Designing a minibinder against a Scytonema CheW-like domain

The site on this CheW-like domain-containing protein, from an unclassified Scytonema, poses a mixed chemical problem. Its loops and strands present aliphatic side chains, prolines and aromatic rings among polar groups. Covering the oily parts frees them from water, but any polar group buried along the way needs a new partner.

Target sequence: MLMDVSNEISIDAESGMMLPLPLLQHHYILTEIGQQQIVFPSRWVAEIMLVKRLQILTLPCYSPILLGVTHHQGDVVPLISSSIFLSENPGQPVRSAFTEVLHVVRLNRVTEKLAGVGIVVDRVIGNISETQDSAPELTRRQFQLQDIPDQVWQPQR

Starting binder, 63 residues: SYSIANEFLRDFLEFLRERIKVMSKKEKREFLKELRKMLRFLPSLSPEIRKRIEELIREIESA

This is the structural model for those sequences.
């Protein structure tokens, strides 16, 4: 079963649970991508998926940021590579051994243009609250909808 | 049902329709393989998208 967001946070805005939006505004899903932590506002996350790499269909002529699509519970889910958040070293990047299972943060309908899109992360660490967990020096970055460039959705020549 | 996936797949198929006009025979064979993979791997494609893929396959096979 896919990992679920806890602490009375609605996974689906249509779930029938009447959770006030102000209670959700300070809760995040904490993830790891490379040497960074990327946090997702919990209100934007529908579910956490585990996706087998062999079940990803790549689409020719798209940016490599778009890994492809997978089938999930009757939906087609586009998958966005974690590479969008990584800085490359000046030296040769080291490609790790292939990963058979990908961890995916699926965005929910409140993200509108990105509804249903899956963001690949290295792993999901858990649920945190920003107000109780502020640090003087932050190694964390919040996911922004603008991090996904519009050109990802267009074929390239 | 209504998702970004269907919209960008529709755009991709429209792009392919224009690209077919200038594809080599080798490119056409490679795209045929990819279009057939779509039909196998994405069983929940909307009827509209499935029909467009099938039409493209026929168009490439007849060229």
């Amino acid at each position: 079963m896919l990992m679920d967001v806890s602490n009375e946070i609605s996974i689906d805005a249509e779930s029938g649970m009447m959770l006030p939006l102000p209670l959700l505004q300070h809760h995040y899903i904490l993830t790891e991508i490379g040497q960074q932590q990327i946090v997702f506002p919990s209100r934007w996350v529908a579910e956490i998926m585990l996706v087998k790499r062999l079940q990803i269909l790549t689409l020719p002529c798209y940016s490599p940021i778009l890994l492809g699509v997978t089938h999930h519970q009757g939906d087609v889910v586009p998958l966005i590579s974690s590479s969008i958040f990584l800085s490359e070293n000046p030296g040769q990047p080291v490609r790790s051994a292939f990963t058979e299972v990908l961890h995916v943060v699926r965005l929910n309908r409140v993200t509108e243009k990105l509804a249903g899109v899956g963001i690949v992360v290295d792993r999901v660490i858990g649920n945190i609250s920003e107000t109780q967990d502020s640090a003087p020096e932050l190694t964390r970055r919040q996911f922004q909808l603008q991090d996904i460039p519009d050109q990802v959705w267009q074929p390239q020549r | 049902s209504y998702s970004i996936a269907n919209e960008f797949l529709r755009d991709f198929l429209e792009f392919l329709r224009e690209r077919i006009k200038v594809m080599s025979k080798k490119e056409k064979r490679e795209f045929l393989k990819e279009l057939r993979k779509m039909l196998r791997f994405l069983p929940s494609l909307s009827p509209e998208i499935r029909k467009r893929i099938e039409e493209l396959i026929r168009e490439i096979e007849s060229a």

Every structure and binding effect here is a computer prediction, not a measurement. Each round mutates the baseline, meaning the best binder so far, and is compared with it.

1. What does I4N/A5Y do in the binder's first helix? Result: It ranks worse. I4 lay against the target's W153, and A5 against its V76 and P78. The variant has no reliable pose, so lost nonpolar contact and added bulk are both only possible causes.

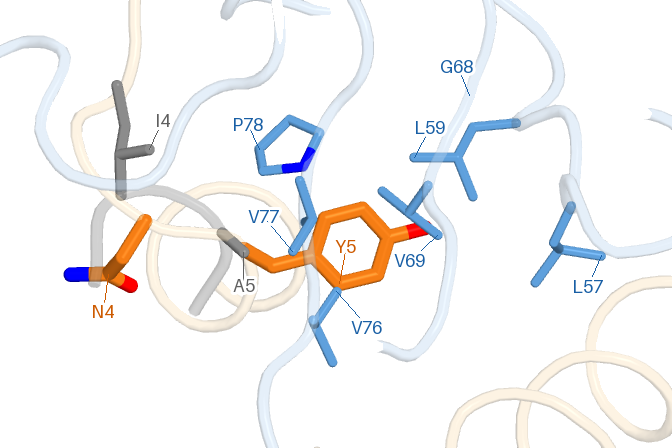
I4N/A5Y laid onto the earlier pose near V76 and P78, with old side chains gray, new ones orange and target residues blue. Throughout, dashed lines are the polar contacts of just the one model drawn; a bond that most other predictions lack is treated as absent in the text.

2. How does A5S/F15Q fare? Result: Predicted affinity falls. Both mutations make nonpolar positions polar, and F15 had covered the target's C61, P155 and R157. Losing that ring may be costly, but the placement is uncertain and neither mutation is isolated.

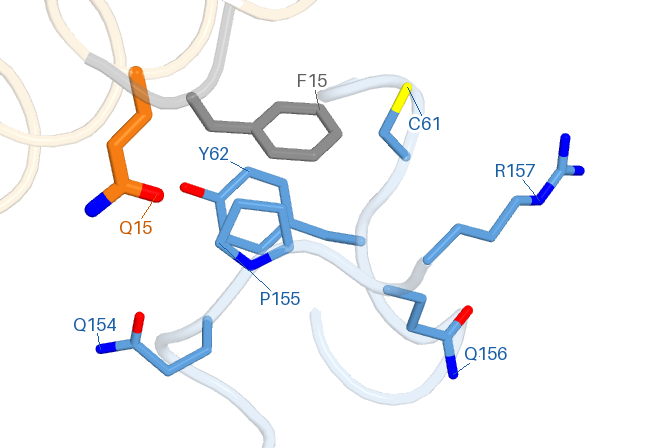
F15Q beside the target's C61, P155 and R157.

3. What follows from F41Y/S44D, in the second helix and the loop after it? Result: Computed binding goes down. F41 rested on the target's L57, and S44 on its G74. Aspartate might be repelled by the target's nearby D75, though no dependable structure emerges to show this.

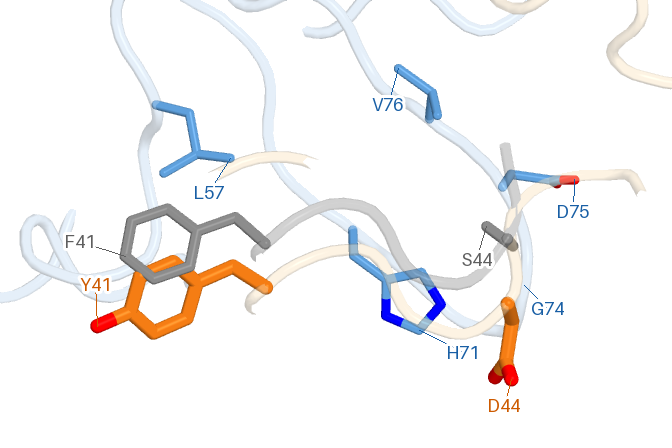
F41Y/S44D with the target's L57, G74 and D75.

4. What is the effect of I4V/D11E? Result: It is predicted to be neutral, so the baseline stays. The smaller V4 trades the target's W153 for K113, L114 and A115, perhaps an even exchange. Position 11 remains at the margin, grazing the target's W153 instead of Q154.

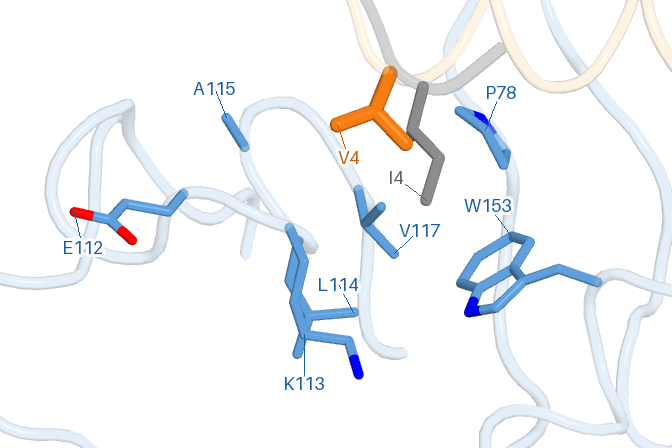
I4V near the target's K113, L114, A115 and W153.

5. How does I4L/A5L compare? Result: It is inferior by the score and cannot be placed confidently. Both positions stay hydrophobic, which suggests that shape also matters against the target's W153, V76 and P78.

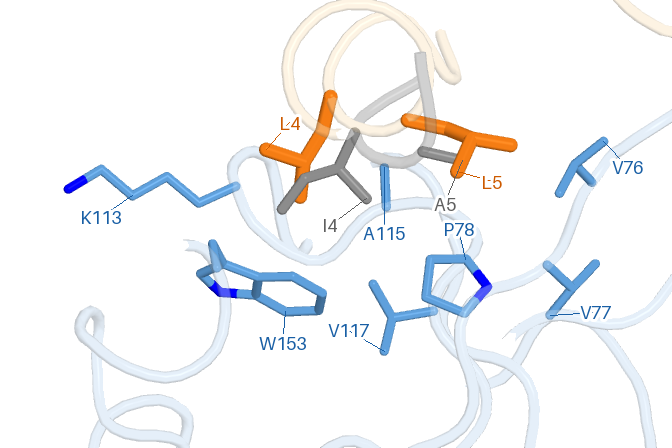
I4L/A5L with the target's V76, P78 and W153.

6. What happens with A5Q/F31L? Result: Predicted affinity holds about level, and neither mutation is kept. Q5 hydrogen-bonds to the target backbone at V76 and G116. L31 only brushes the target's P60, whereas phenylalanine covered both P60 and C61. A gain may be offsetting a loss.

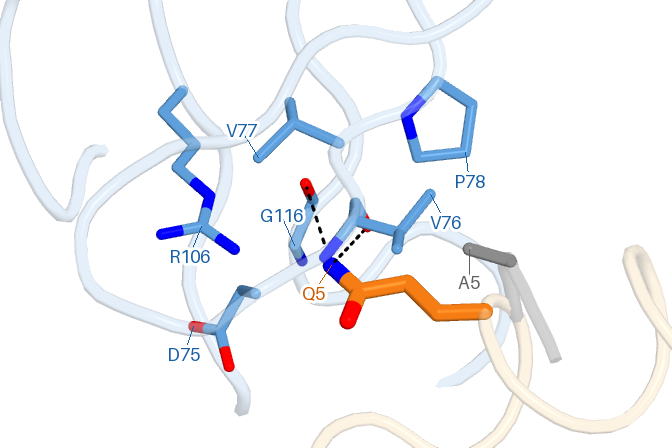
A5Q beside the target's V76, P78 and G116.

7. What does F41R do alone? Result: It ranks better and joins the baseline. Phenylalanine leaned on the target's L57, while arginine hydrogen-bonds to the backbone of its L54. A long, flexible donor seems well suited to reaching that carbonyl. The gain comes even though the binder's R19 now sits near the target's like-charged R157.

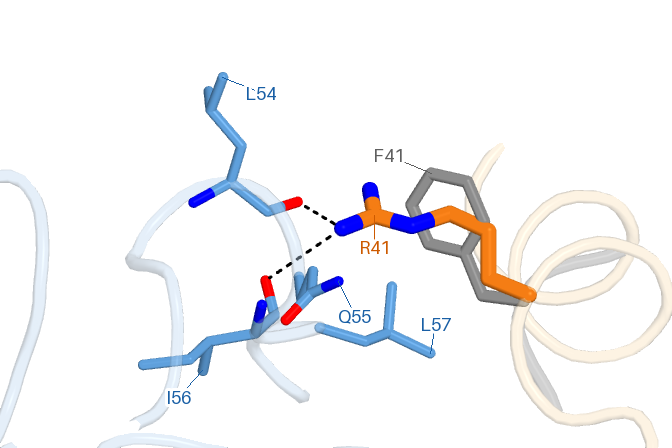
F41R with the target's L54 and L57.

8. Where does F15I/L42F leave the design? Result: Computed binding drops sharply, with no trustworthy pose. F15 lay on the target's C61, P155 and R157, and L42 fitted against its L57, V69, T70 and H71. Isoleucine may cover too little, or phenylalanine may crowd its surroundings.

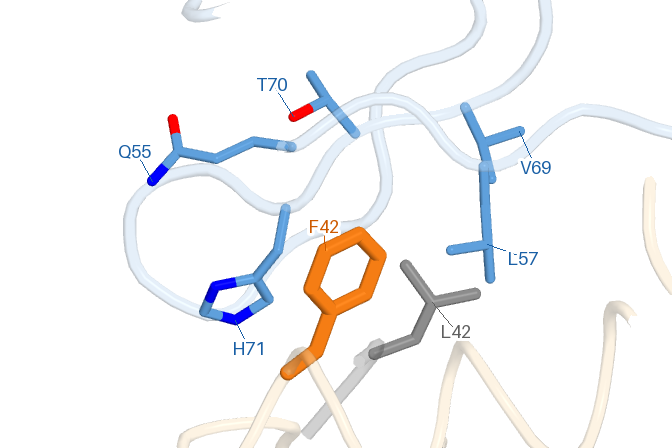
L42F among the target's L57, V69, T70 and H71.

9. What comes of F12N/R41I? Result: It ranks far worse and has no settled pose. Asparagine removes the ring that covered the target's L59, P60 and Y62, and isoleucine cannot make arginine's side-chain hydrogen bond to L54. Either loss could contribute.

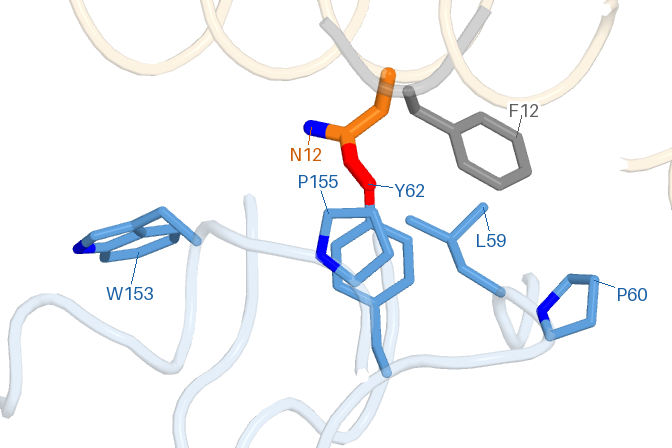
F12N near the target's L59, P60 and Y62.

10. How does F12V perform? Result: The mutation is predicted to be deleterious. Valine is nonpolar but probably too small to span the target's L59, P60 and Y62. That is an inference from the old contacts, since the new pose is unreliable.

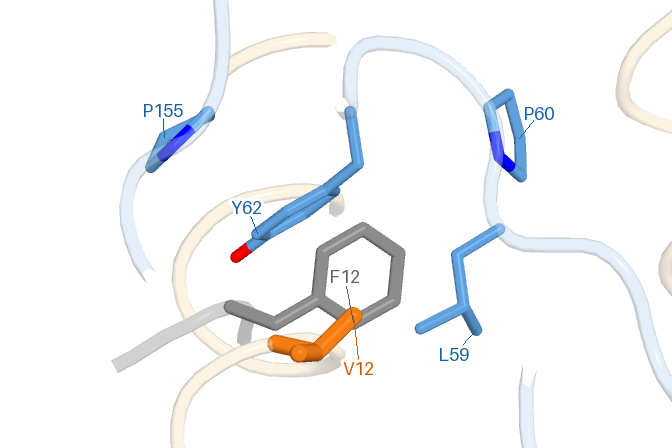
F12V with the target's L59, P60 and Y62.

11. What does L42Y do in the binder's loop? Result: Predicted affinity falls steeply, and no convincing complex forms. Both aromatic replacements tried here accompany large losses, this one unaided. The space against the target's L57, V69, T70 and H71 probably suits leucine better than a rigid ring.

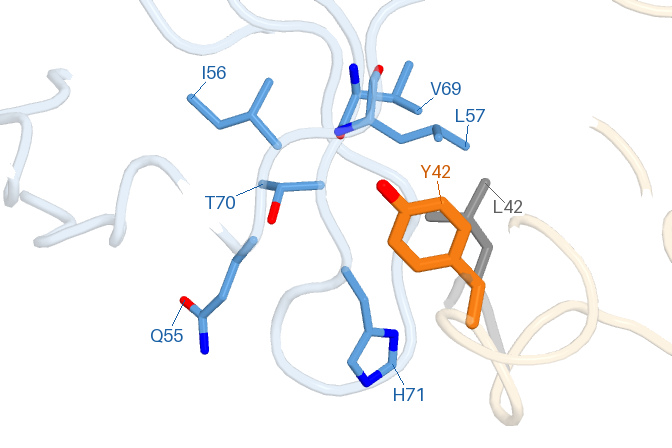
L42Y laid onto the earlier pose beside the target's L57, V69, T70 and H71.

12. What is the effect of A5L by itself? Result: It is far inferior by the score, again without a secure pose. Alanine sat against the target's P78. Since glutamine was tolerated in round 6, length alone is an unlikely explanation. Leucine's branched tip may fit poorly, and it cannot hydrogen-bond.

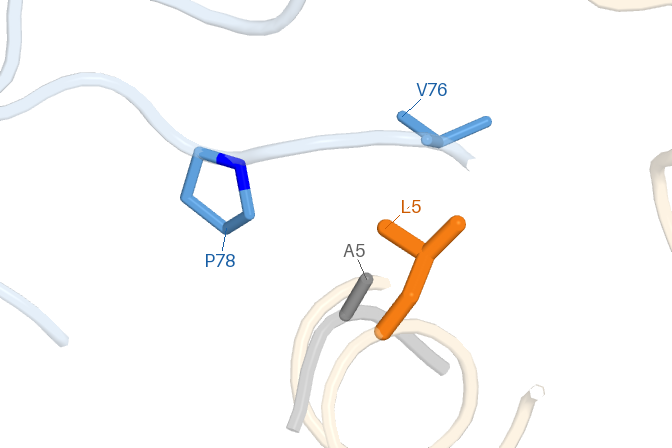
A5L facing the target's V76 and P78.

13. How does F8V/F12W fare? Result: Computed binding goes up greatly, and both mutations enter the baseline. V8 keeps the target's Y62 and W153 but gives up F8's contacts with L59, L66 and V69. W12 still covers the target's L59, P60 and Y62, and adds a hydrogen bond to the P60 backbone, as an indole NH can. Both binder residues also bond to Y62 through their backbones. The smaller residue may make room for the larger one a helical turn away, but their contributions cannot be separated.

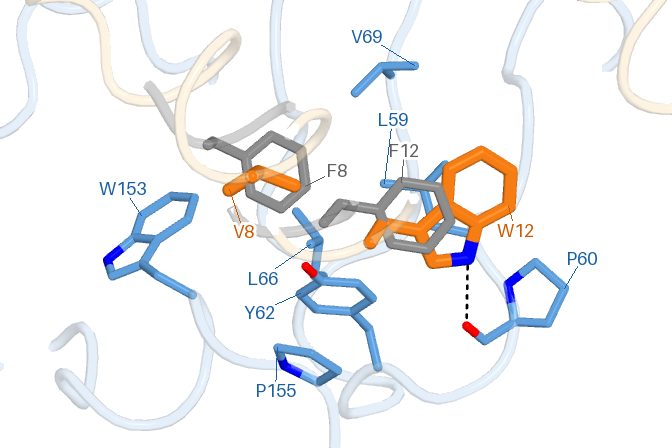
F8V/F12W against the target's L59, P60, Y62 and W153.

14. What follows from I4H/K37Q? Result: The pair ranks worse. I4 touched the target's K113 and W153; H4 bonds to the K113 backbone and contacts V117 and W153. Q37 nearly loses the target's L57, on which lysine rested. The binder's W12 and S44 each lose a hydrogen bond, which may outweigh the new one.

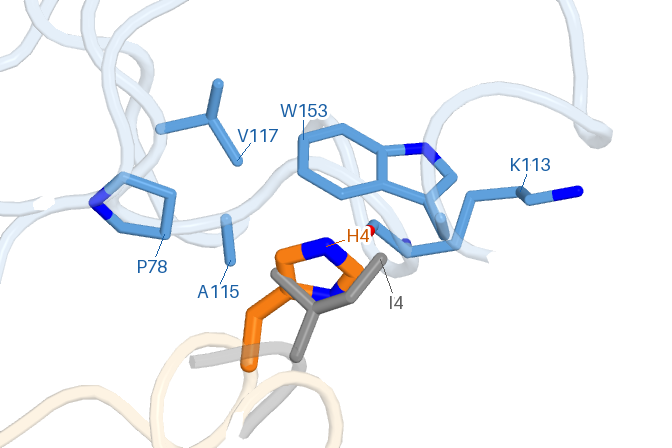
I4H near the target's K113, V117 and W153.

15. What happens with I4P? Result: It is predicted to be strongly deleterious. Contact shifts from the target's K113 and W153 to L114, A115 and V117. Valine made a similar shift harmlessly in round 4, so contacts alone do not explain this. Proline's constrained backbone may disturb the start of the helix.

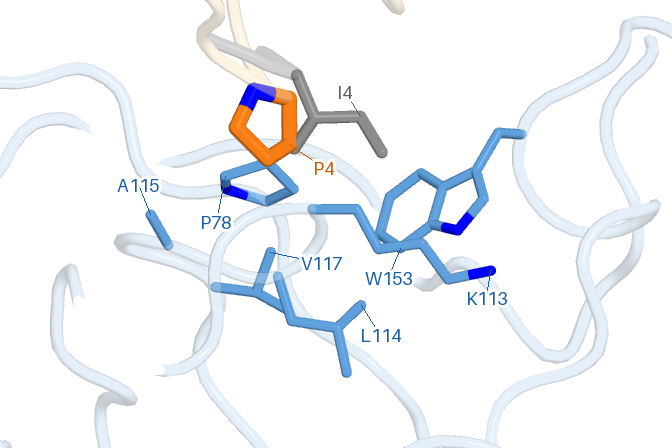
I4P beside the target's L114, A115 and V117.

16. How does L9I compare? Result: Computed binding is essentially unchanged, and leucine stays. L9 touched the target's L59, while I9 merely skims V76. That L59 contact appears dispensable, perhaps because the binder's W12 also covers it.

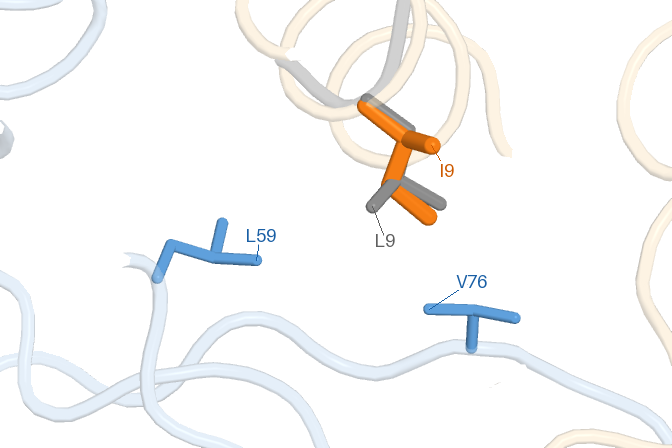
L9I with the target's L59 and V76.

17. What does A5G/M38V do? Result: Predicted affinity rises, and both mutations are carried forward. G5 keeps only faint contact with the target's V76 and P78, while V38 touches its L57 as methionine did. The binder's S1 and Y2 gain backbone hydrogen bonds to the target's R109 and D75, respectively. Removing a methyl group may let the N-terminus settle differently, though neither mutation is tested alone.

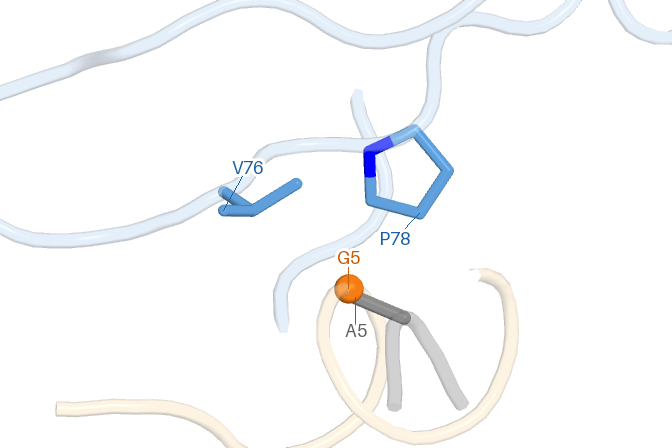
A5G beside the target's V76 and P78.

18. What is the effect of I4M/F31Y? Result: It ranks about the same, leaving the baseline in place. M4 keeps the target's P78 and V117 and swaps G116 for W153. Y31 covers the target's P60 and C61 just as phenylalanine did, so its hydroxyl seems to add little.

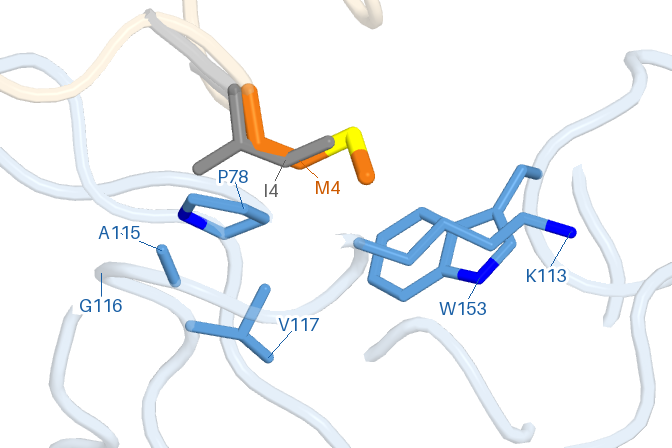
I4M among the target's P78, G116, V117 and W153.

The best design comes from round 17 and carries A5G/F8V/F12W/M38V/F41R. It ranks far better than the start, and its interface is predicted with confidence.

Final binder: SYSIGNEVLRDWLEFLRERIKVMSKKEKREFLKELRKVLRRLPSLSPEIRKRIEELIREIESA

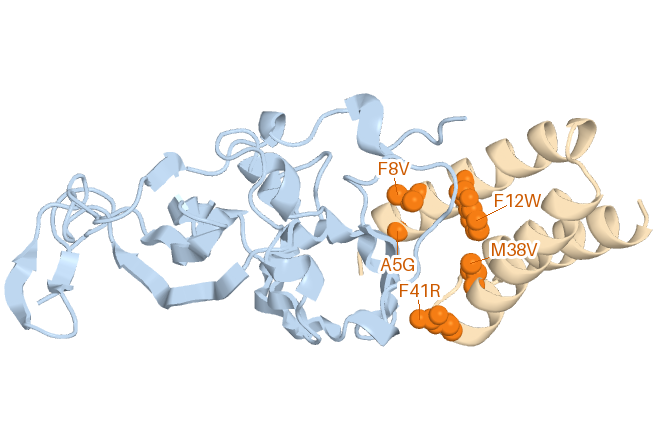
The final complex, with the target pale blue, the binder pale orange and side chains that differ from the start as orange spheres.

What does this target want from a binder? The predictions favor a large aromatic at binder position 12 over the target's L59, P60 and Y62, best of all tryptophan paired with valine at 8. Rings at binder positions 15 and 31 flank the target's C61, although neither is tested alone. Around the target's L57, the favored binder residues are V38, L42 and R41, whose side chain reaches the L54 backbone.

Near the binder's N-terminus, the predictions favor glycine at 5, as tested together with V38, and a nonpolar side chain at 4, where isoleucine, valine and methionine appear comparable. The binder's Y2 lies against the target's R106, R109 and A115, and its S44 hydrogen-bonds to H71 and the D75 backbone.

The predictions disfavor proline at binder position 4, leucine at 5, a small side chain at 12 and an aromatic ring at 42. Overall, they reward well-fitted nonpolar contact combined with hydrogen bonds to the target's exposed backbone.